# An antibody against malonate decarboxylase acyl carrier protein

A phenylalanine on a strand near the N terminus marks this site on malonate decarboxylase acyl carrier protein, with a helix and loops nearby. The binder was an antibody Fv. All complexes described here were modelled, and their binding outcomes were predicted rather than measured.

Target sequence: METLTFEFPAGAPARGRALAGCVGSGDLEVLLEPAAGGALSIQVVTSVNGSGPRWQQLFARVFAASTAPAASIRIHDFGATPGVVRLRLEQALEEAGHD

Starting design: VH: EVQLVESGGGLVQPGGSLRLSCAASGFYLNGLSMNWVRQAPGKGLEWVGEIEIKSNGYTTHYAESVKGRFTISRDDSKNSLYLQMNSLKTEDTAVYYCARFDKIIMRYSNGEDLLKPWGQGTTVTVSS VL: DIVMTQTPLSLSVTPGQPASISCKSSQSVLHKNGRTLLNWVLQKPGQSPQRLIYEASNRASGVPDRFSGSGSGTDFTLKISRVEAEDVGVYYCMQYYSPSTFGQGTKLEIK

The predicted pose of the binder on its target:
Amino acid sequence: METLTFEFPAGAPARGRALAGCVGSGDLEVLLEPAAGGALSIQVVTSVNGSGPRWQQLFARVFAASTAPAASIRIHDFGATPGVVRLRLEQALEEAGHD
Amino acid sequence: EVQLVESGGGLVQPGGSLRLSCAASGFYLNGLSMNWVRQAPGKGLEWVGEIEIKSNGYTTHYAESVKGRFTISRDDSKNSLYLQMNSLKTEDTAVYYCARFDKIIMRYSNGEDLLKPWGQGTTVTVSS
Amino acid sequence: DIVMTQTPLSLSVTPGQPASISCKSSQSVLHKNGRTLLNWVLQKPGQSPQRLIYEASNRASGVPDRFSGSGSGTDFTLKISRVEAEDVGVYYCMQYYSPSTFGQGTKLEIK
């Protein structure tokens, strides 16, 4: 298991908590919690070693069309594809009242 | 390995043009606001300009000393940043760096960073 | 443009002794979201610049804890609690709130 930490500038705080996905092969669990202070913090625990640049690119794409919320996101990943990662992040963002 | 490498510097006459490149390896420039900074011989650091990320429309900003003569561009698919320098003057002689200033952090639990904030520099000499 | 003024412009320090560098901005560099858009940069002799402190008080990765940054608004300080030979170089404060600007630099030398 490998742990990565990401921090990005963010806009307004997320409006609520969210939990999306599940822990299983080819999926991930996303926990999102509101945070103050204009930052998005993401922790990824993944079974895939050396995946940092792929996570960087995925997050850049997820937040390309909108300002990132100020939040704390924790991800537990078991080899999810970019499509699954995007789906689970978008589910968490929608549940947290981000739109 | 994580690298940020400038190229394209050289000797050019006043009034000439040069194009500098900055290439990233081991991480992506996509999602990072990028800057050009220069340092004339024996002088301090001087900001040249910036280019913002795609979601901000790739908006560019320039120091007054270069506005109208220099153009910053990027190609995120080639993981590269560019500086087109036209109508060069002797006072443009400097080492040119690509850099990022933001607090964006990406690191492994062992403390190894995935991002590099400053490049190696490339030398531009403008003289007759 | 925000003018960044550093004092002193040169320091000569005995190894093991503290050092302090002041940086004053002509306007506040505090963003509405509470972020202070001020960095400290070190350029060692013959090297590229390197990030030392970001957002006024946070050490970059790999920077020893003898370096600390403080200040707010317009007045900022970089402190080195015990100067070592490897700390030789030129220290710049810089802001990126508006068109980015650098201070003049402070050259640190060992006596």

Numbering is sequential along each chain. Binder residues are labelled heavy or light, and unlabelled residues are the target's. At the start, heavy CDR-H3 paired its backbone with T3, T5 and E7, and heavy I104 rested on the phenylalanine, F8. Heavy CDR-H1 met the helix. Each round altered the best design so far, called the parent.

## The helix and the start of the strand

Round 1 combined heavy G31Y and heavy L114N. The glycine had grazed A60, and the leucine had rested on G52. Against the parent, the pair was predicted to make a far poorer binder. Neither new residue could be placed reliably, so crowding by the tyrosine and loss of the leucine's packing remained only possibilities.

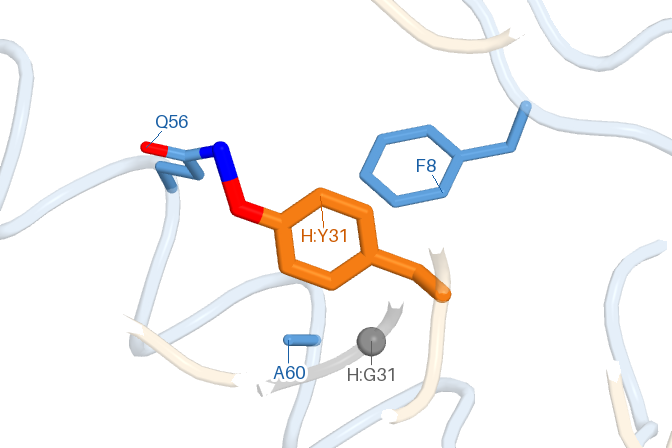
Heavy G31Y is shown near F8, Q56 and A60, with the old residue gray, the new one orange and target residues blue. Only one of the repeated predictions is pictured each time, with dashes for its possible hydrogen bonds; the text counts only contacts that most of the models share.

Round 2 paired heavy N30L with heavy Y108D. The asparagine had brushed Q56 and A60, while the tyrosine had lain against E2 and L4. Modelled binding was superior, and this variant became the parent. The leucine packed against Q57 and R61, the aspartate only skimmed T3 and L4, and heavy S55 gained a hydrogen bond to the A64 backbone. Better helix packing may have outweighed the lost strand contacts, though neither swap was tested alone.

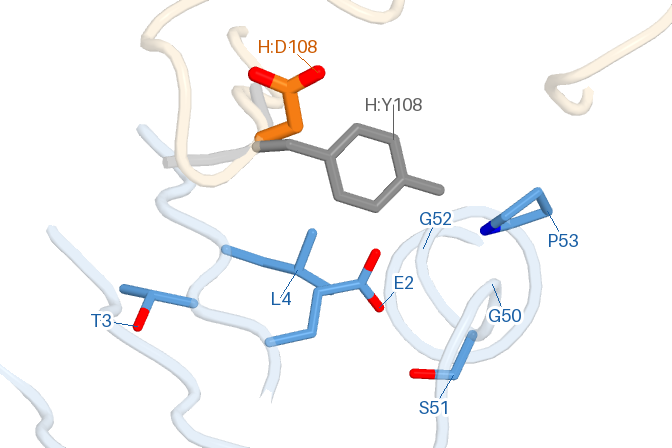
Heavy Y108D is shown with E2, T3, L4 and G52.

## Along the strand

Round 3 introduced heavy R107Y and light Y54D. The arginine had paired its backbone with T5, and the light-chain tyrosine, a framework residue, had just reached E7. Prediction placed the variant below the parent. The backbone bond survived, but the aspartate found no steady contact and heavy K103 left P9. A negative charge near E7 may have been unfavorable.

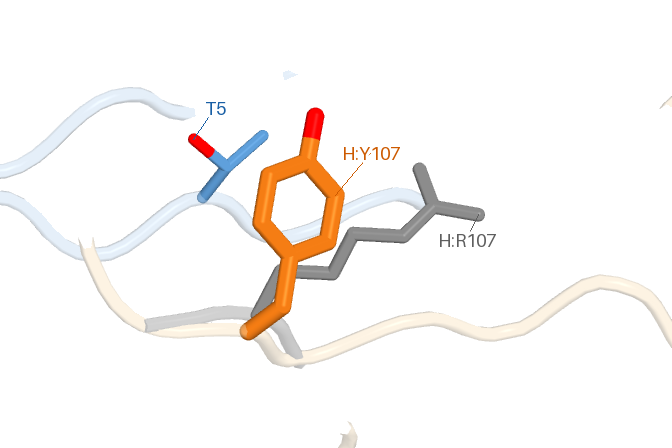
Heavy R107Y is shown beside T5.

Round 4 tried heavy G31A and heavy I104L, where glycine had grazed A60 and isoleucine had covered F8. The pair produced weaker predicted binding. Alanine now packed against A60, leucine still met F8, and heavy D102 reached P9, so the contacts did not explain the decline.

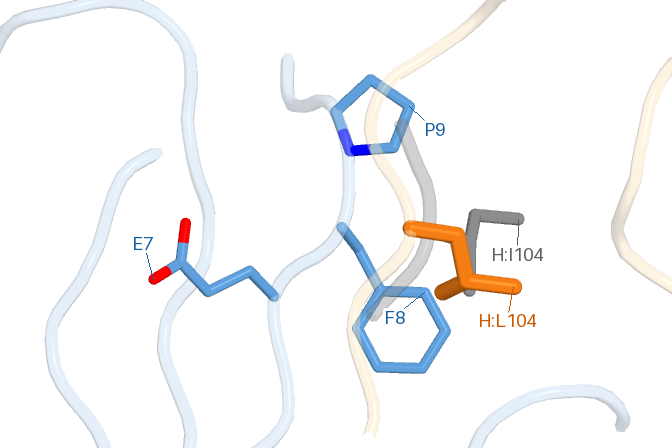
Heavy I104L is shown with E7, F8 and P9.

Round 5 made heavy I104F and heavy M106F. The isoleucine had touched F8, while the methionine had bridged F6 on the strand and G52 and Q56 on the helix. The swaps were predicted to leave a poorer binder. Heavy F104 spread across E7, F8 and P9, but heavy F106 kept only F6. The pose shifted and heavy S55 lost A64, perhaps because a rigid ring fitted badly between strand and helix.

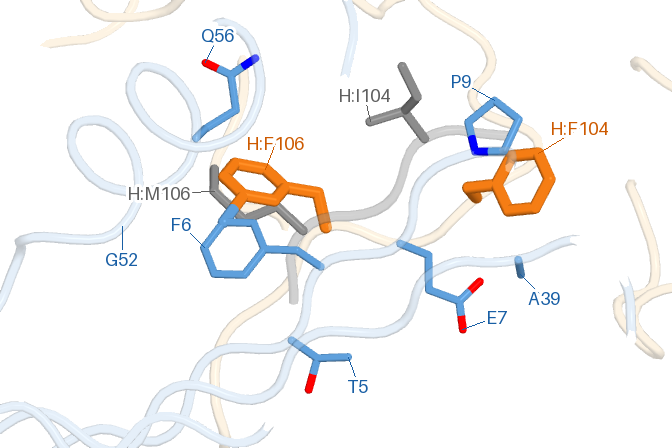
Heavy M106F and heavy I104F are shown with F6, E7, P9, G52 and Q56.

Round 6 joined heavy I105Y and heavy R107S. The old residues had made backbone bonds to E7 and T5 respectively, and the isoleucine had also leaned on E7. Set against the parent, the variant had inferior computed binding. Both new residues kept those contacts and added a hydrogen bond, while heavy K103 lost P9. The extra bonds may have repaid little of the cost of displacing water.

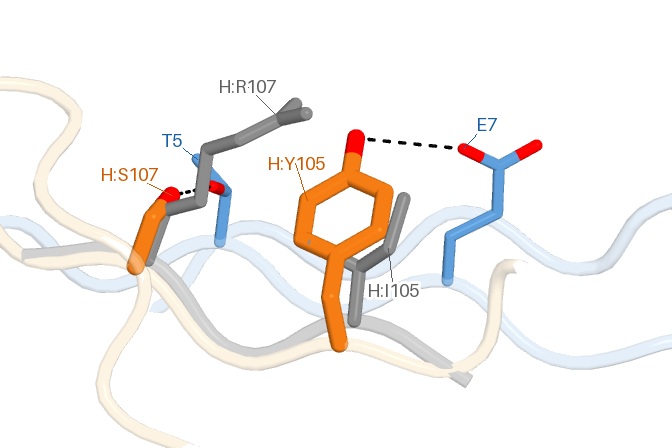
Heavy I105Y and heavy R107S are shown with T5 and E7.

## Around F6, F8 and Q56

Round 7 tested heavy M106V alone, replacing the methionine that spanned F6, G52 and Q56. Its predicted binding fell below the parent's. Valine retained F6 and Q56 but left G52 to heavy L114, and heavy I105 stopped packing against E7. The short, branched side chain probably lacked the reach to fill this space.

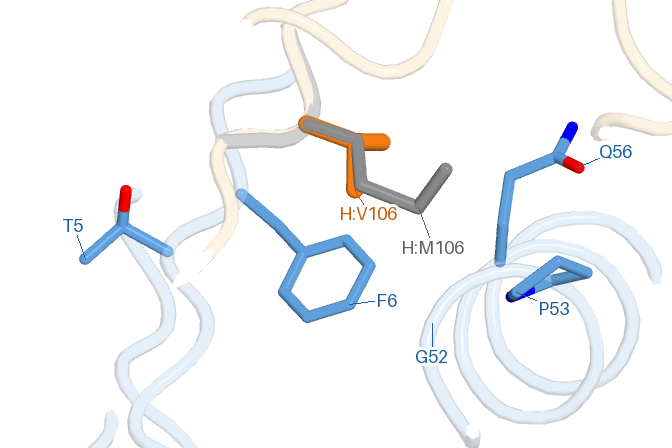
Heavy M106V is shown among F6, G52 and Q56.

Round 8 isolated heavy I104F, at the isoleucine lying on F8. The swap produced essentially unaltered binding in the model, and the parent stayed. The ring met both F8 and P9. Its tolerance here suggested that heavy M106F, alone or in combination, had been the difficulty in round 5.

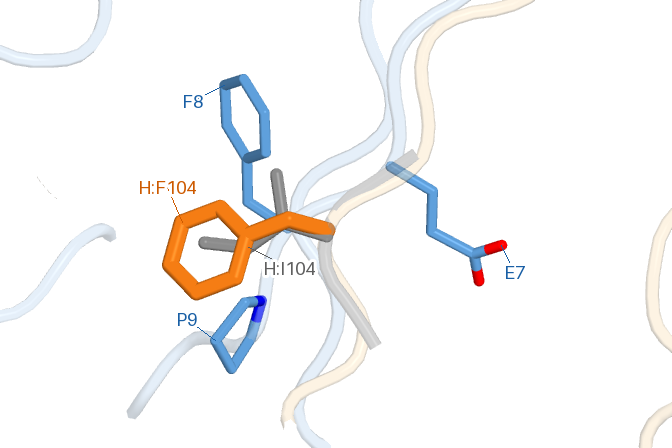
Heavy I104F is shown with E7, F8 and P9.

Round 9 tried heavy M106I, again at the contact with F6, G52 and Q56. This was predicted to give a poorer binder than the parent. As with valine, the side chain missed G52 and heavy I105 lost its packing against E7. Hydrophobicity alone seemed insufficient, since all three replacements lacked methionine's long, flexible, unbranched shape.

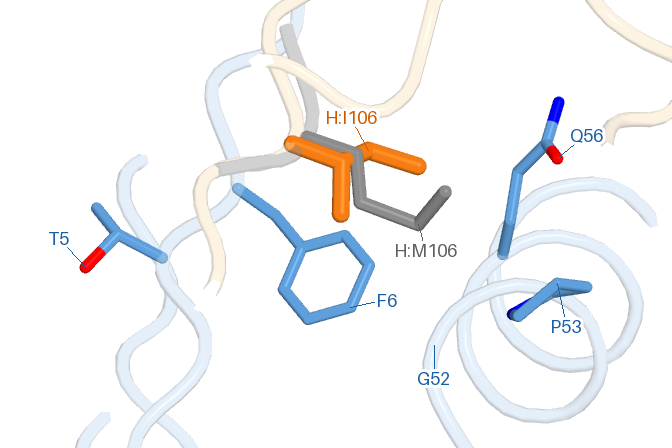
Heavy M106I is shown among F6, G52 and Q56.

Round 10 combined heavy F27L and heavy K103Y. The phenylalanine had brushed Q56, while the lysine had packed against E7 and P9 and formed a salt bridge with E7. Modelled binding was inferior to the parent's. Tyrosine touched E7, F8, P9 and A39 and hydrogen-bonded to the F8 backbone, while leucine still only brushed Q56. Losing the salt bridge, along with the packing of heavy M106 against Q56, may have outweighed the broader contact.

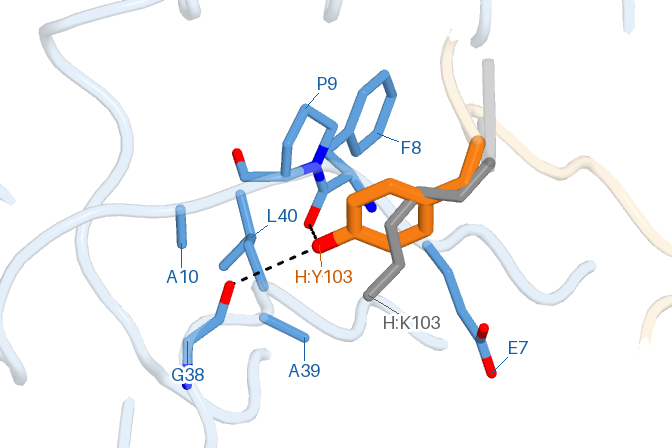
Heavy K103Y is shown with E7, F8, P9 and A39.

## The target's loops

Round 11 made light N33Y, at a CDR-L1 asparagine with no lasting target contact. Prediction placed it above the parent, and it was carried forward. The tyrosine lay against G11, A12 and G37, and light R35 gained G38. Such small residues leave the backbone exposed, which probably gave the flat ring a surface to cover.

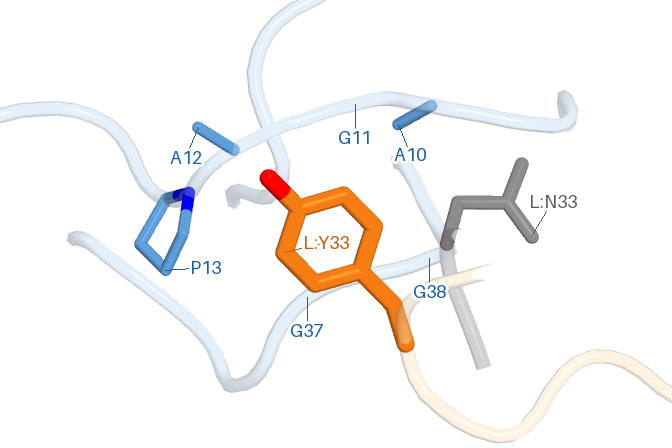
Light N33Y is shown with G11, A12, G37 and G38, with the old binder laid onto the new pose.

## The helix face and its neighbors

Round 12 paired heavy Y28V with heavy R107F. The tyrosine had rested on P53 and Q57, with a backbone hydrogen bond to Q56, and the arginine had paired with T5. The swaps produced far weaker predicted binding. Both backbone bonds remained, but valine packed against Q56 and Q57 without reaching P53. Losing the ring against proline, the arginine's charge, or both could have been responsible.

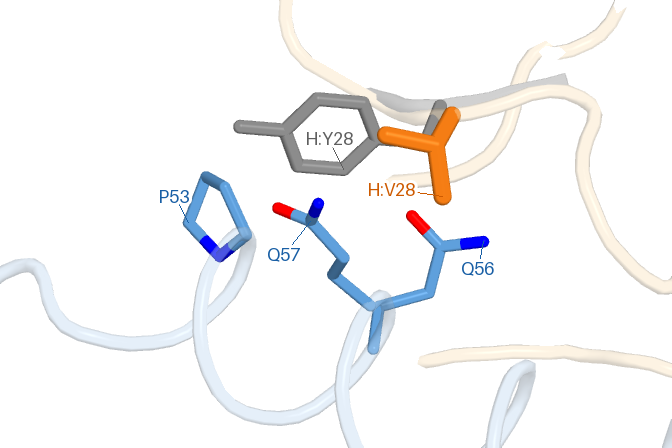
Heavy Y28V is shown with P53, Q56 and Q57.

Round 13 brought heavy R107W and heavy L115S. The arginine had held the T5 backbone, and the leucine had lightly touched Q56. The result was predicted to be a far poorer binder. Tryptophan kept the bond and packed against T5, while serine had no stable contact. Heavy K103 gained a salt bridge to E7, but heavy I104, I105 and S109 lost contacts with P9, E7 and T3 respectively, suggesting that CDR-H3 sat less well along the strand.

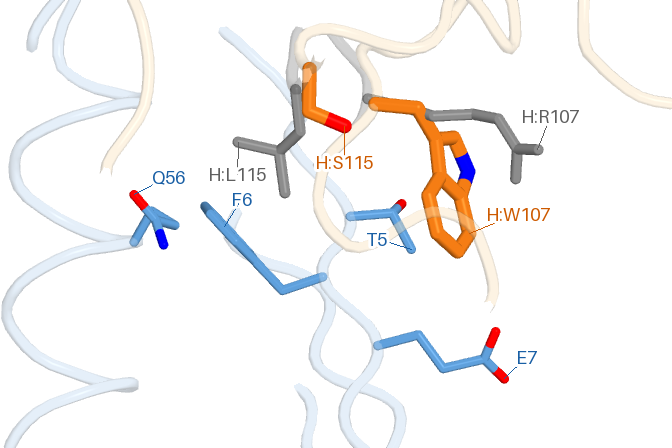
Heavy R107W and heavy L115S are shown with T5, F6, E7 and Q56.

Round 14 tried heavy Y28Q and light Y33L. The heavy tyrosine had covered P53 and Q57, and the light one G11, A12 and G37. Computed binding was inferior to the parent's. Glutamine kept the backbone bond and packed against P53 and Q56, but leucine only skimmed A10 and T67, and light R35 lost G38. Either missing ring may have mattered.

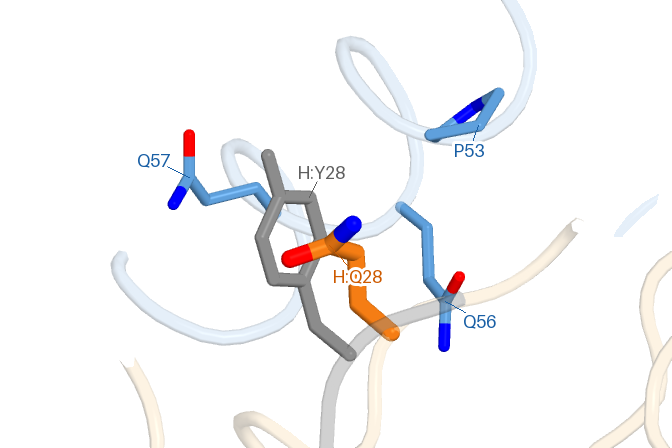
Heavy Y28Q is shown with P53, Q56 and Q57.

Round 15 made heavy F27Y, adding a hydroxyl to a ring that had scarcely met Q56. Prediction placed it about level with the parent, which was retained. The tyrosine stayed just as peripheral, which probably explained the tolerance, although heavy M106 lost its packing against Q56.

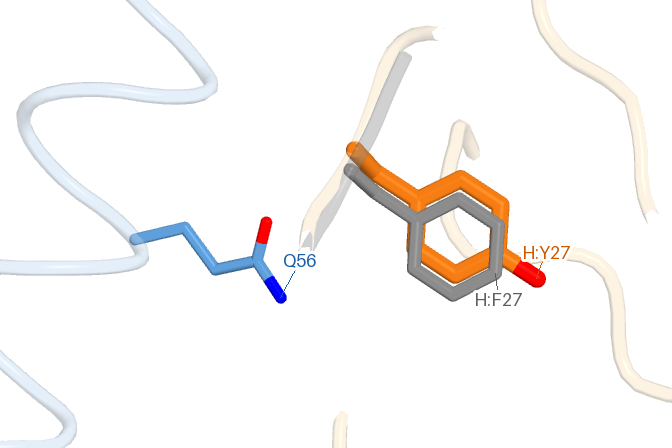
Heavy F27Y is shown beside Q56.

## Both ends of the strand

Round 16 combined heavy I104F and heavy D108N. In this parent the isoleucine touched F8 and P9, and the aspartate grazed T3 and L4. The pair produced tighter predicted binding and was kept. The new residues made the same contacts, leaving the gain unexplained. Because heavy I104F had been neutral on an earlier parent, removing a negative charge near E2 was a plausible cause, but heavy D108N was never tested alone.

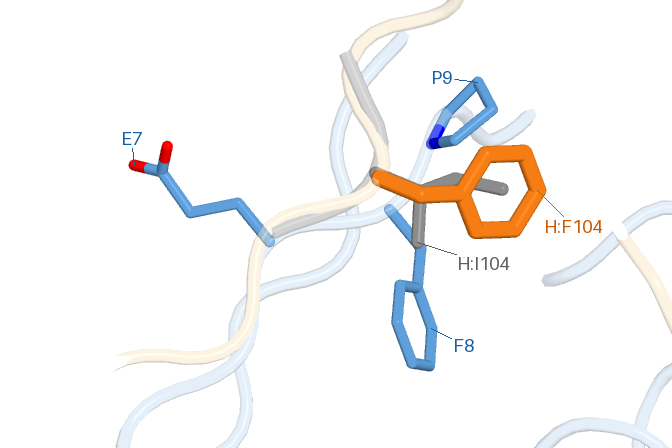
Heavy I104F is shown against E7, F8 and P9.

## The whole interface

The round 16 design was the best overall, with predicted binding far better than the start's. It differed from the start by heavy N30L, heavy I104F, heavy Y108N and light N33Y.

Final design: VH: EVQLVESGGGLVQPGGSLRLSCAASGFYLLGLSMNWVRQAPGKGLEWVGEIEIKSNGYTTHYAESVKGRFTISRDDSKNSLYLQMNSLKTEDTAVYYCARFDKFIMRNSNGEDLLKPWGQGTTVTVSS VL: DIVMTQTPLSLSVTPGQPASISCKSSQSVLHKYGRTLLNWVLQKPGQSPQRLIYEASNRASGVPDRFSGSGSGTDFTLKISRVEAEDVGVYYCMQYYSPSTFGQGTKLEIK

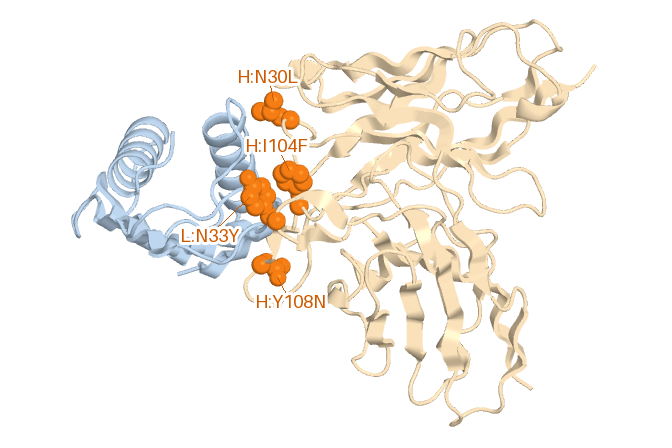
The final complex is shown with the target pale blue, the binder pale orange and side chains that differ from the start as orange spheres.

The predictions favored a CDR-H3 that paired with E7, T5 and T3 through the backbones of heavy 105, 107 and 109. Single swaps gave the clearest lessons: flexible methionine at heavy 106 between strand and helix, tyrosine at light 33 over the glycine-containing loops, and either isoleucine or phenylalanine at heavy 104 against F8.

Paired swaps gave less certain support for tyrosine at heavy 28 and leucine at heavy 30 on the helix, positive side chains at heavy 103 and 107, and neutral asparagine at heavy 108. The predictions disfavored branching or a ring at heavy 106 and, more tentatively, added bulk at heavy 31 or an acid at light 54. They favored preserving the fit along strand and helix over adding contacts at its expense.